How can a small protein grip a surface that mixes an exposed strand edge, greasy methionines, polar histidines and positive charges? This site on PCu(A)C, a copper chaperone from Pseudomonadota, poses that problem for a 74-residue minibinder. Every structure and outcome described here comes from computational prediction, and none has been measured.

The target sequence: MIRTLVFLSALIASHFSTGSIVSAHDVKHGDITISHPWARASLSAKVKNGVSYMTLRNSGTESDRLIGVSTFVADRAELHAHEMKNNVMKMKHIEAIEIPAGGEVELKPGGLHVMLFGLRTPLQKSRTFPMTLEFESAGEVDLEVVIEAGASRGEGANHKMHKKE

The starting binder: DGSYLISLQEYFNRPEILEAIRRGLDTVTFDPNTRTKTLRFEYDGKRYVVYLQILKEDRDRFEYEIRVIVEEVQ

Predicted complex (target, then binder):
Amino acid sequence: MIRTLVFLSALIASHFSTGSIVSAHDVKHGDITISHPWARASLSAKVKNGVSYMTLRNSGTESDRLIGVSTFVADRAELHAHEMKNNVMKMKHIEAIEIPAGGEVELKPGGLHVMLFGLRTPLQKSRTFPMTLEFESAGEVDLEVVIEAGASRGEGANHKMHKKE
Amino acid sequence: DGSYLISLQEYFNRPEILEAIRRGLDTVTFDPNTRTKTLRFEYDGKRYVVYLQILKEDRDRFEYEIRVIVEEVQ
């Protein structure tokens, strides 16, 4: 009798383990989930602009659109797209990002991204800053953006450059 | 300004090359008439030449078109 109850408890624990998913960086608001919001650390104080990325998932039955972005760390934030064709790199502003019903859209290096214009201070790795997203249907969502070294962290070879003579 | 650095970071997706180009962009201006710049550097035992040309620039809209040609020189 008692041993049968223990078997049922193990089954419940197994189900619970499969249900855990959301990391500390994920933000859910209505049908929209924002995953891994991050920004590239500023490479120098002379860099006046920044870039941020994230993944947007729509679990709803109707499409939504990311139509606005704001943050106090910059004078202005915009949605932008990168295109590369025939050795020509093209950066342009876009008005919105559509997230299809049941779909996922990735803002990533080489594609869609958030541009941060007029940074008030350089973005320092391992810090965070707040950002507000405006969705046409889901409304406003506040999130914390993690500042990461990105690809330039591997520039650890620059340690040789800071050696004195 | 820093707009080119972001675009170049996205194009190359190789941090060592991006950093070398970024340092070159910070220290050397584009030719004002041709809007071109040439960078030469070595990385990992290989020599590279990067040709940059601003094809279109709209500073008010923060929109740019830049030709980027990267060549390994033997």
């Amino acid at each position: 009798m008692i041993r049968t109850l223990v078997f049922l408890s193990a089954l419940i624990a197994s189900h619970f383990s499969t249900g855990s998913i959301v990391s500390a960086h994920d933000v859910k608001h209505g049908d929209i989930t924002i995953s891994h919001p991050w920004a590239r650390a500023s490479l120098s104080a002379k860099v006046k602009n920044g870039v941020s990325y994230m993944t947007l998932r729509n679990s709803g039955t109707e499409s939504d659109r990311l139509i606005g972005v704001s943050t106090f760390v910059a004078d202005r934030a915009e949605l932008h797209a990168h295109e590369m064709k025939n050795n020509v790199m093209k950066m342009k502003h876009i008005e919105a990002i559509e997230i299809p019903a049941g779909g996922e859209v990735e803002l990533k290096p080489g594609g869609l991204h958030v541009m941060l214009f007029g940074l008030r201070t350089p973005l320092q790795k391992s810090r965070t800053f707040p950002m507000t997203l405006e969705f046409e249907s889901a409304g406003e969502v506040d999130l914390e953006v993690v500042i990461e070294a990105g690809a330039s962290r591997g520039e650890g070879a620059n340690h040789k450059m800071h050696k004195k003579e | 300004d820093g707009s080119y650095l972001i675009s170049l970071q996205e194009y190359f997706n190789r941090p060592e090359i991006l950093e070398a180009i970024r340092r070159g962009l910070d220290t050397v201006t584009f030719d004002p008439n041709t809007r071109t710049k040439t960078l030469r550097f070595e990385y990992d035992g290989k020599r590279y030449v990067v040709y940059l040309q601003i094809l279109k620039e709209d500073r008010d809209r923060f929109e740019y078109e830049i030709r980027v040609i990267v060549e390994e020189v033997q």

At the outset, Y64, I66 and V68 on the binder's fourth strand pair their backbones with target M91, M89 and N87. The binder's first helix lies alongside, its E10 forming a salt bridge with target R40. Each trial alters the best design so far, the incumbent, and is judged against it.

## Trial 1

What happens with P15->A/E63->L, in the binder's second helix and fourth strand? Computed binding goes down sharply, and both changes are dropped. P15 had grazed target S152 and E155, while E63 rested against target K92. The variant cannot be placed reliably on the target, so there are no new contacts to show which change is responsible.

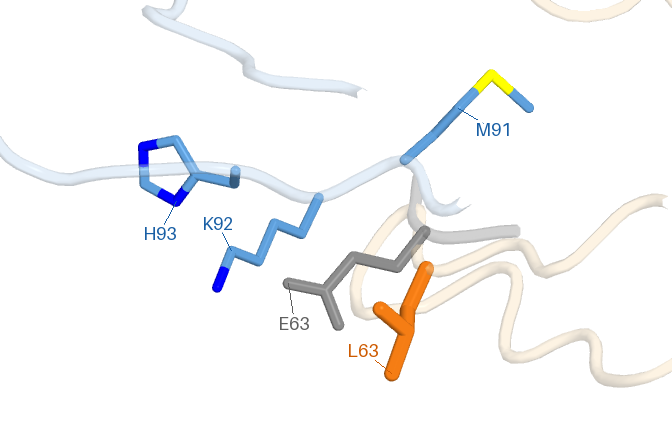
E63->L is shown near target M91, K92 and H93, with the old side chain gray, the new one orange and target residues blue. The close-ups each come from a single predicted structure, whose polar contacts are dashed; some don't hold up in repeat predictions, and the text doesn't count them.

## Trial 2

How does I6->L/F62->V fare, altering the first helix and fourth strand? The predicted effect is strongly negative, and no dependable arrangement of the complex emerges. I6 had no steady partner, but F62 lay against target H80 and F117. Valine may be too small to replace that ring, although the paired changes prevent assigning blame.

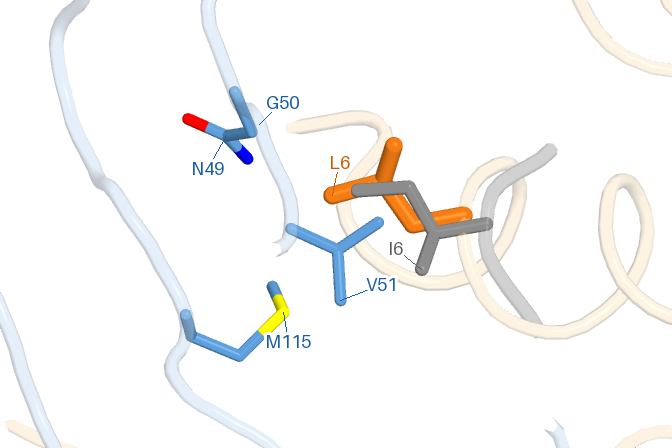
I6->L is shown beside target N49, G50, V51 and M115.

## Trial 3

What does Q9->M do in the first helix? Computed binding goes up, and this design becomes the incumbent. Glutamine only brushed target R40 and L43, whereas methionine settles against both as the binder shifts. A flexible nonpolar side chain plausibly suits leucine and the hydrocarbon stem of arginine better than an amide does.

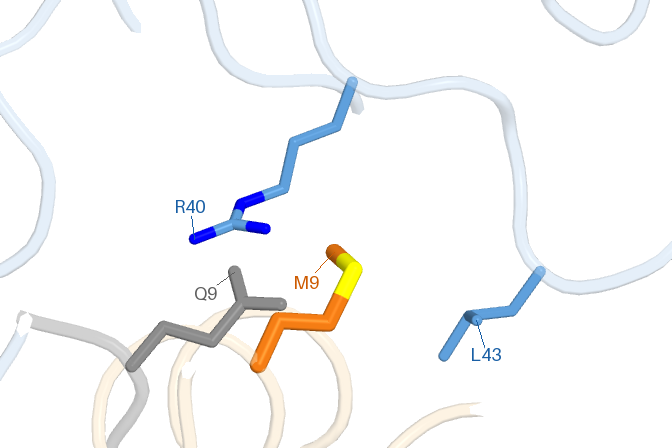
Q9->M is shown with target R40 and L43.

## Trial 4

What follows from E71->W, late in the fourth strand? The predicted effect is negative, so E71 stays. Glutamate touched target K164, a complementary charge, while tryptophan finds no lasting partner. The binder also moves, and its E10 loses the salt bridge with target R40.

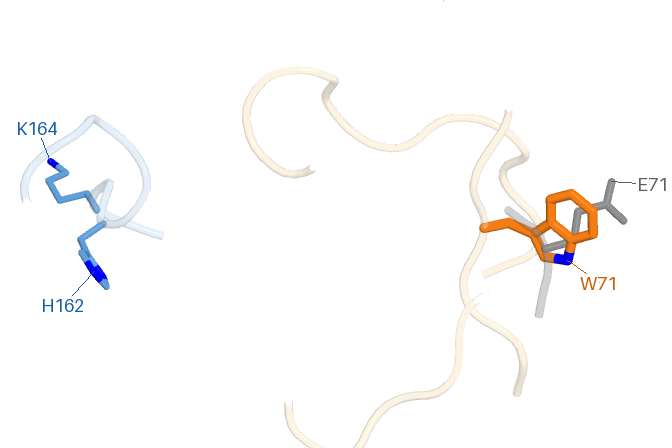
E71->W is shown near target H162 and K164.

## Trial 5

How does G2->D/S3->M play out in the binder's opening loop? Computed binding goes up greatly, and both changes join M9 in the incumbent. Each old residue only skimmed target N49. Now D2 hydrogen-bonds to the backbone of target K48 and N49 and to the N49 side chain, while M3 has no steady contact.

A carboxylate accepts hydrogen bonds well, which makes D2 the likelier contributor, but neither change is tested alone.

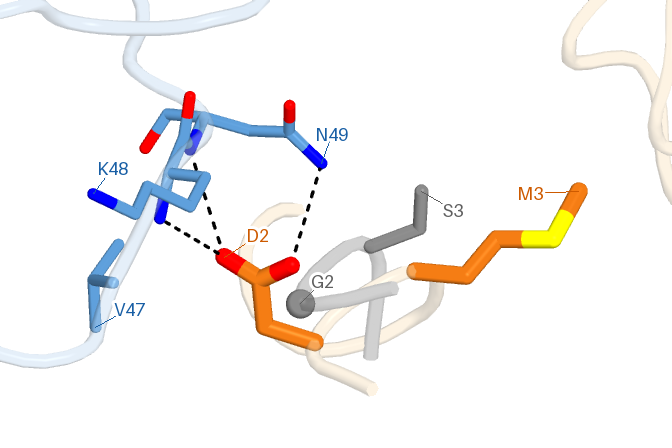
G2->D/S3->M is shown beside target V47, K48 and N49.

## Trial 6

What if S7->F puts a ring on the first helix? Computed binding goes down. Serine hydrogen-bonded to target H82 and touched target M89. Phenylalanine meets target M89 and M91 but gives up H82, and the binder shifts, its F62 leaving target M91 and M115. A small hydroxyl seems to suit this spot better than added bulk, and S7 is retained.

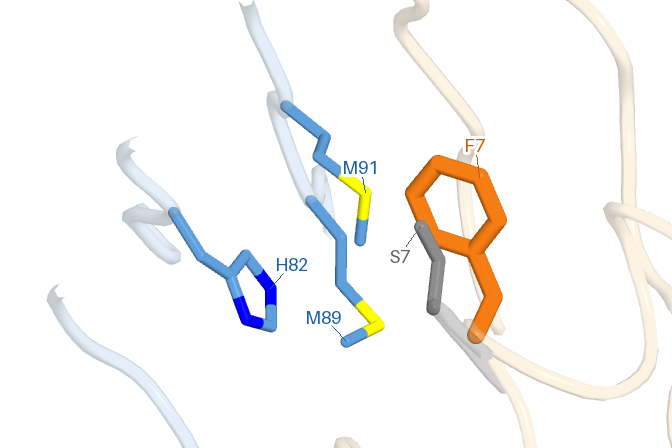
S7->F is shown among target H82, M89 and M91.

## Trial 7

What comes of E16->D, which shortens an acid in the second helix? The predicted effect is negative, and the incumbent stands. Neither residue touches the target consistently, so local contacts do not explain the result. Elsewhere, binder S7 and V68 lose hydrogen bonds to target H82 and N87, though other contacts form.

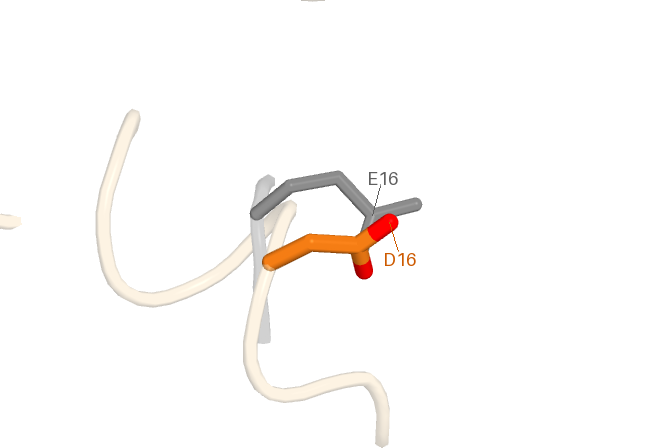
E16->D is shown with no target residue near enough to draw.

## Trial 8

How does S7->F/R22->Q fare, pairing that ring with a second-helix change? Computed binding goes down, and neither is kept. Q22 preserves arginine's contact with target L43 and adds a hydrogen bond to its backbone. However, F7 again trades target H82 for M91, and binder E10 loses its salt bridge. What Q22 would do alone remains unknown.

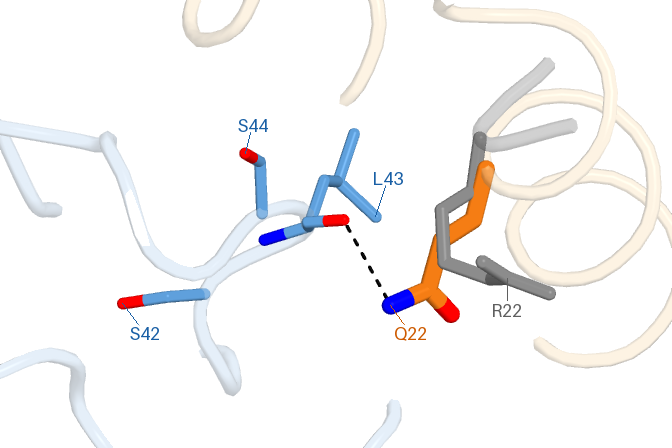
R22->Q is shown with target S42, L43 and S44.

## Trial 9

What does P15->A do by itself in the second helix? Its predicted effect is negative, so proline remains. Contact moves from target A151 to A149, while binder I6 and F62 part from target V51 and H80. Proline's rigid ring may help set the helix's position, with consequences beyond its own contact.

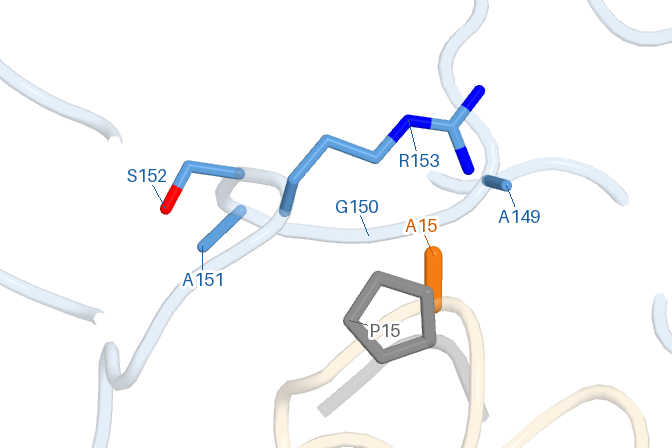
P15->A is shown beside target A149 through R153.

## Trial 10

What happens when F12->N places an amide on the first helix? Computed binding goes down steeply, and the change is discarded. Both residues touch target M161, but a broad aromatic face probably suits methionine better than a small polar group. Along the same helix, L5 and I6 lose target L43 and V51, suggesting that F12 also helps seat its neighbours.

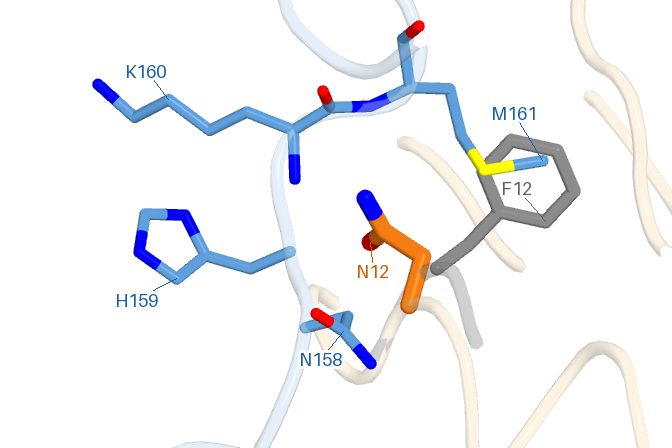
F12->N is shown near target N158 through M161.

## Trial 11

How does the first helix respond to L5->I, an exchange of isomers? The predicted effect is strongly negative, so L5 stays. Isoleucine keeps target L43 and adds V47, which hardly explains the drop. Branching next to the backbone suits helices less well and might disturb this one, whose S7 loses its hydrogen bond to target H82.

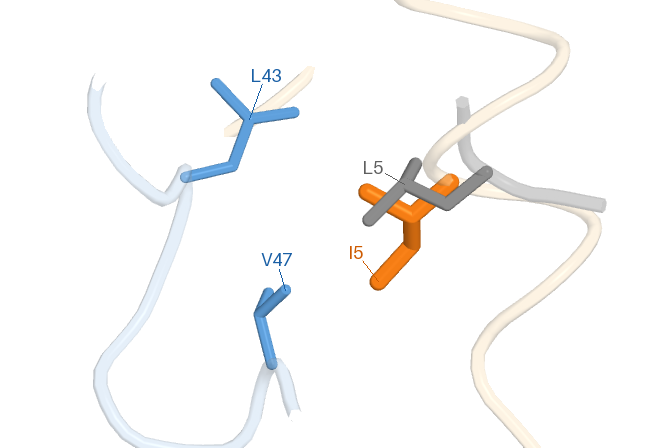
L5->I is shown with target L43 and V47.

## Trial 12

What results from F62->L/Q74->L, in the fourth strand and the binder's tail? Computed binding goes far down, leaving the incumbent in place. F62 nestled among target H80, M91, M115 and F117, whereas L62 touches target H93 and pairs with its backbone. L74 loses glutamine's contact with target E165.

Both smaller replacements for F62 accompany large losses, which suggests that the ring matters, though each comes with another change.

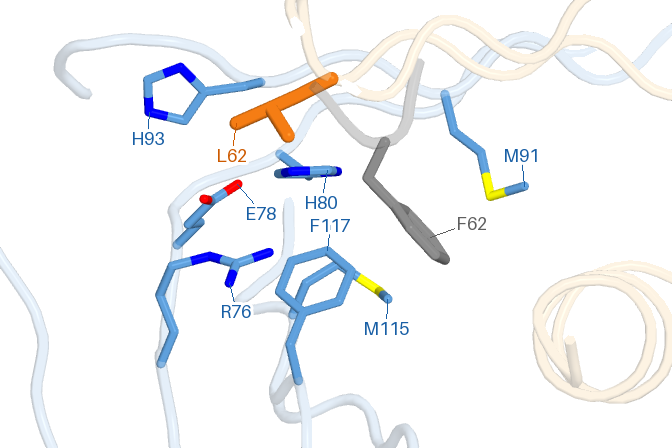
F62->L is shown amid target residues including H80, M91, H93, M115 and F117.

## Trial 13

What is the effect of Y64->F, removing a hydroxyl from the fourth strand? Computed binding goes down, and tyrosine is kept. Backbone pairing and packing with target M91 both survive, so this residue's contacts offer no explanation. Nearby, binder F62 loses target H80 and M91, hinting at an indirect role for the hydroxyl.

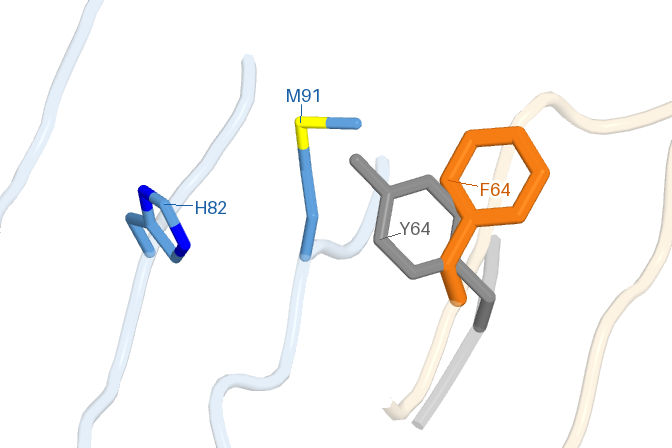
Y64->F is shown beside target H82 and M91.

## Trial 14

And what of the same exchange in the first helix, Y11->F? Here the predicted effect is strongly negative, and Y11 remains. Tyrosine lay against target M89 and H159, with a backbone hydrogen bond to the latter. Phenylalanine touches target M84 and M89 but lets go of H159. The hydroxyl may favor a placement that keeps this target loop engaged.

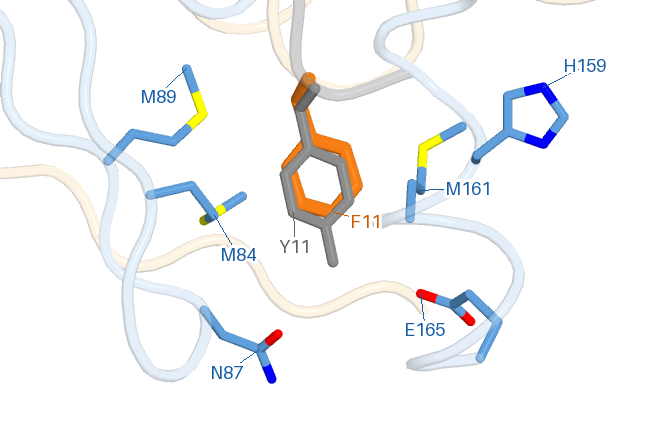
Y11->F is shown with target residues including M84, M89 and H159.

## Trial 15

Where does S7->F/N13->D lead, altering the first helix and the loop after it? Computed binding goes down, and the pair is set aside. N13 hydrogen-bonded to target R40 and the G156 backbone. D13 makes a salt bridge with R40, touches target P109 and bonds to the target's A151 backbone. Since F7 again forfeits target H82 and is unfavorable alone, the acid's own worth is unresolved.

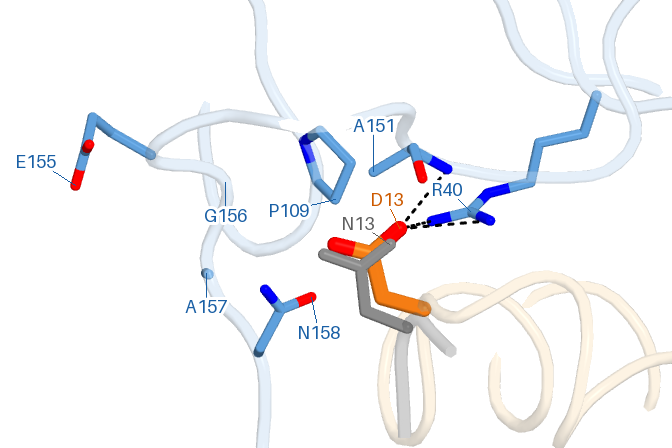
N13->D is shown near target residues including R40, P109, A151 and G156.

## Trial 16

What if Y11->L/N13->M makes that helix and loop less polar? The predicted effect is negative and large, so neither change survives. L11 touches target H82, M89 and G110 but loses H159. M13 has no stable contact to replace asparagine's hydrogen bonds. The binder shifts, and its D2 releases the backbone of target K48 and N49. Lost polar anchoring is a plausible cause, though the two changes cannot be separated.

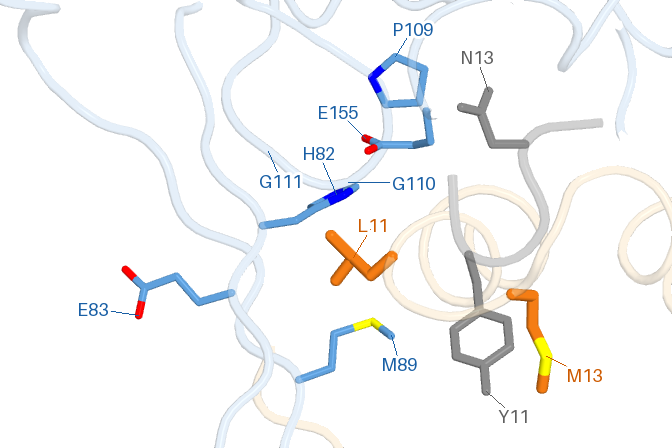
Y11->L/N13->M is shown with target residues including H82, M89 and G110.

## Trial 17

How does M9->I/F12->L fare, reshaping nonpolar side chains on the first helix? Computed binding goes down markedly, and the incumbent holds. I9 retains methionine's contact with target R40 and also reaches target L43, but L12 loses target M161 and the binder moves. This fits a need for a ring at binder position 12, without excluding a cost from isoleucine.

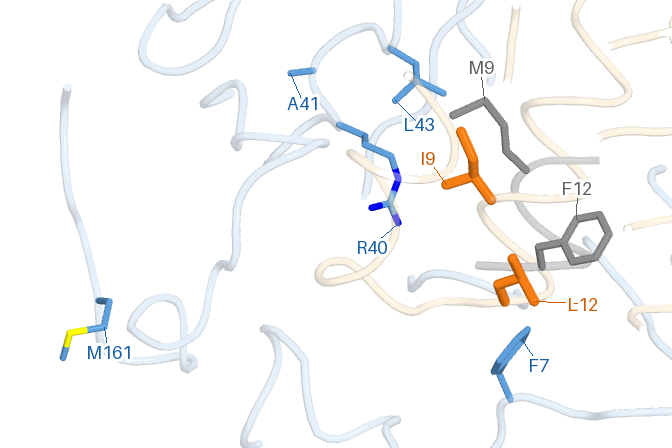
M9->I/F12->L is shown near target residues including R40, L43 and M161.

## Trial 18

What does E10->K do by reversing a charge on the first helix? The predicted effect is strongly negative, and the change is rejected. Glutamate formed a salt bridge with target R40, hydrogen-bonded to target Y53 and touched target H82 and P109. Lysine merely grazes target M84. It probably faces repulsion from R40, and its charged amine cannot accept a hydrogen bond.

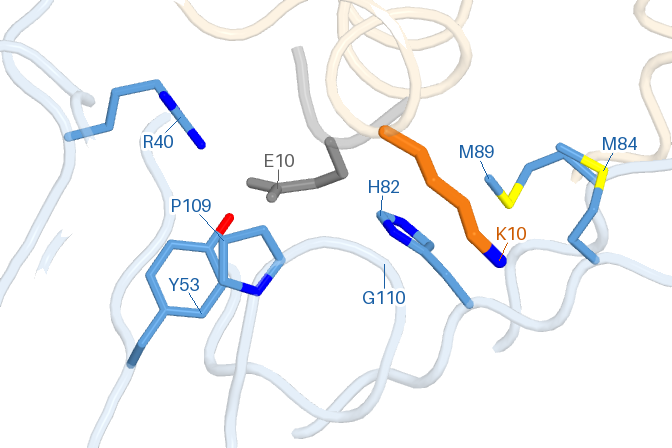
E10->K is shown among target residues including R40, Y53, H82 and M84.

## What the predictions favor

The best design carries G2->D/S3->M/Q9->M. Its computed binding is far above that of the start, and its interface is predicted with confidence.

Its sequence: DDMYLISLMEYFNRPEILEAIRRGLDTVTFDPNTRTKTLRFEYDGKRYVVYLQILKEDRDRFEYEIRVIVEEVQ

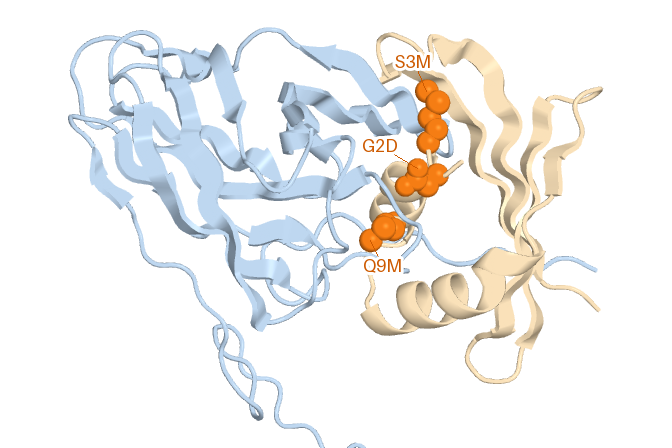
The whole final complex is shown with the target pale blue, the binder pale orange and side chains that differ from the start as orange spheres.

The predictions favor a binder that pairs a strand with the target's N87 to M91 edge, through binder positions 64, 66 and 68, and lays a closely fitted helix beside it. On the polar side, they favor an acid at binder position 10 for target R40 and Y53, and a small hydroxyl at 7 for target H82. Aspartate at 2, introduced together with methionine at 3, appears to anchor the opening loop to target K48 and N49.

For packing, the preferred binder has leucine at 5 against target L43 and methionine at 9 along target R40. It keeps tyrosine at 11 for target M89 and H159, and at 64 for target M91. Phenylalanine appears suited to position 12, against target M161, and to 62, among target H80, M91, M115 and F117.

The predictions argue against a positive charge at binder position 10, a bulky ring at 7 or 71, a small polar residue at 12, and alanine in place of P15. Even conservative changes deserve caution, since L5->I, E16->D, Y11->F and Y64->F all lower computed binding. A new local contact often comes with losses elsewhere, so each change is best judged across the whole modelled interface.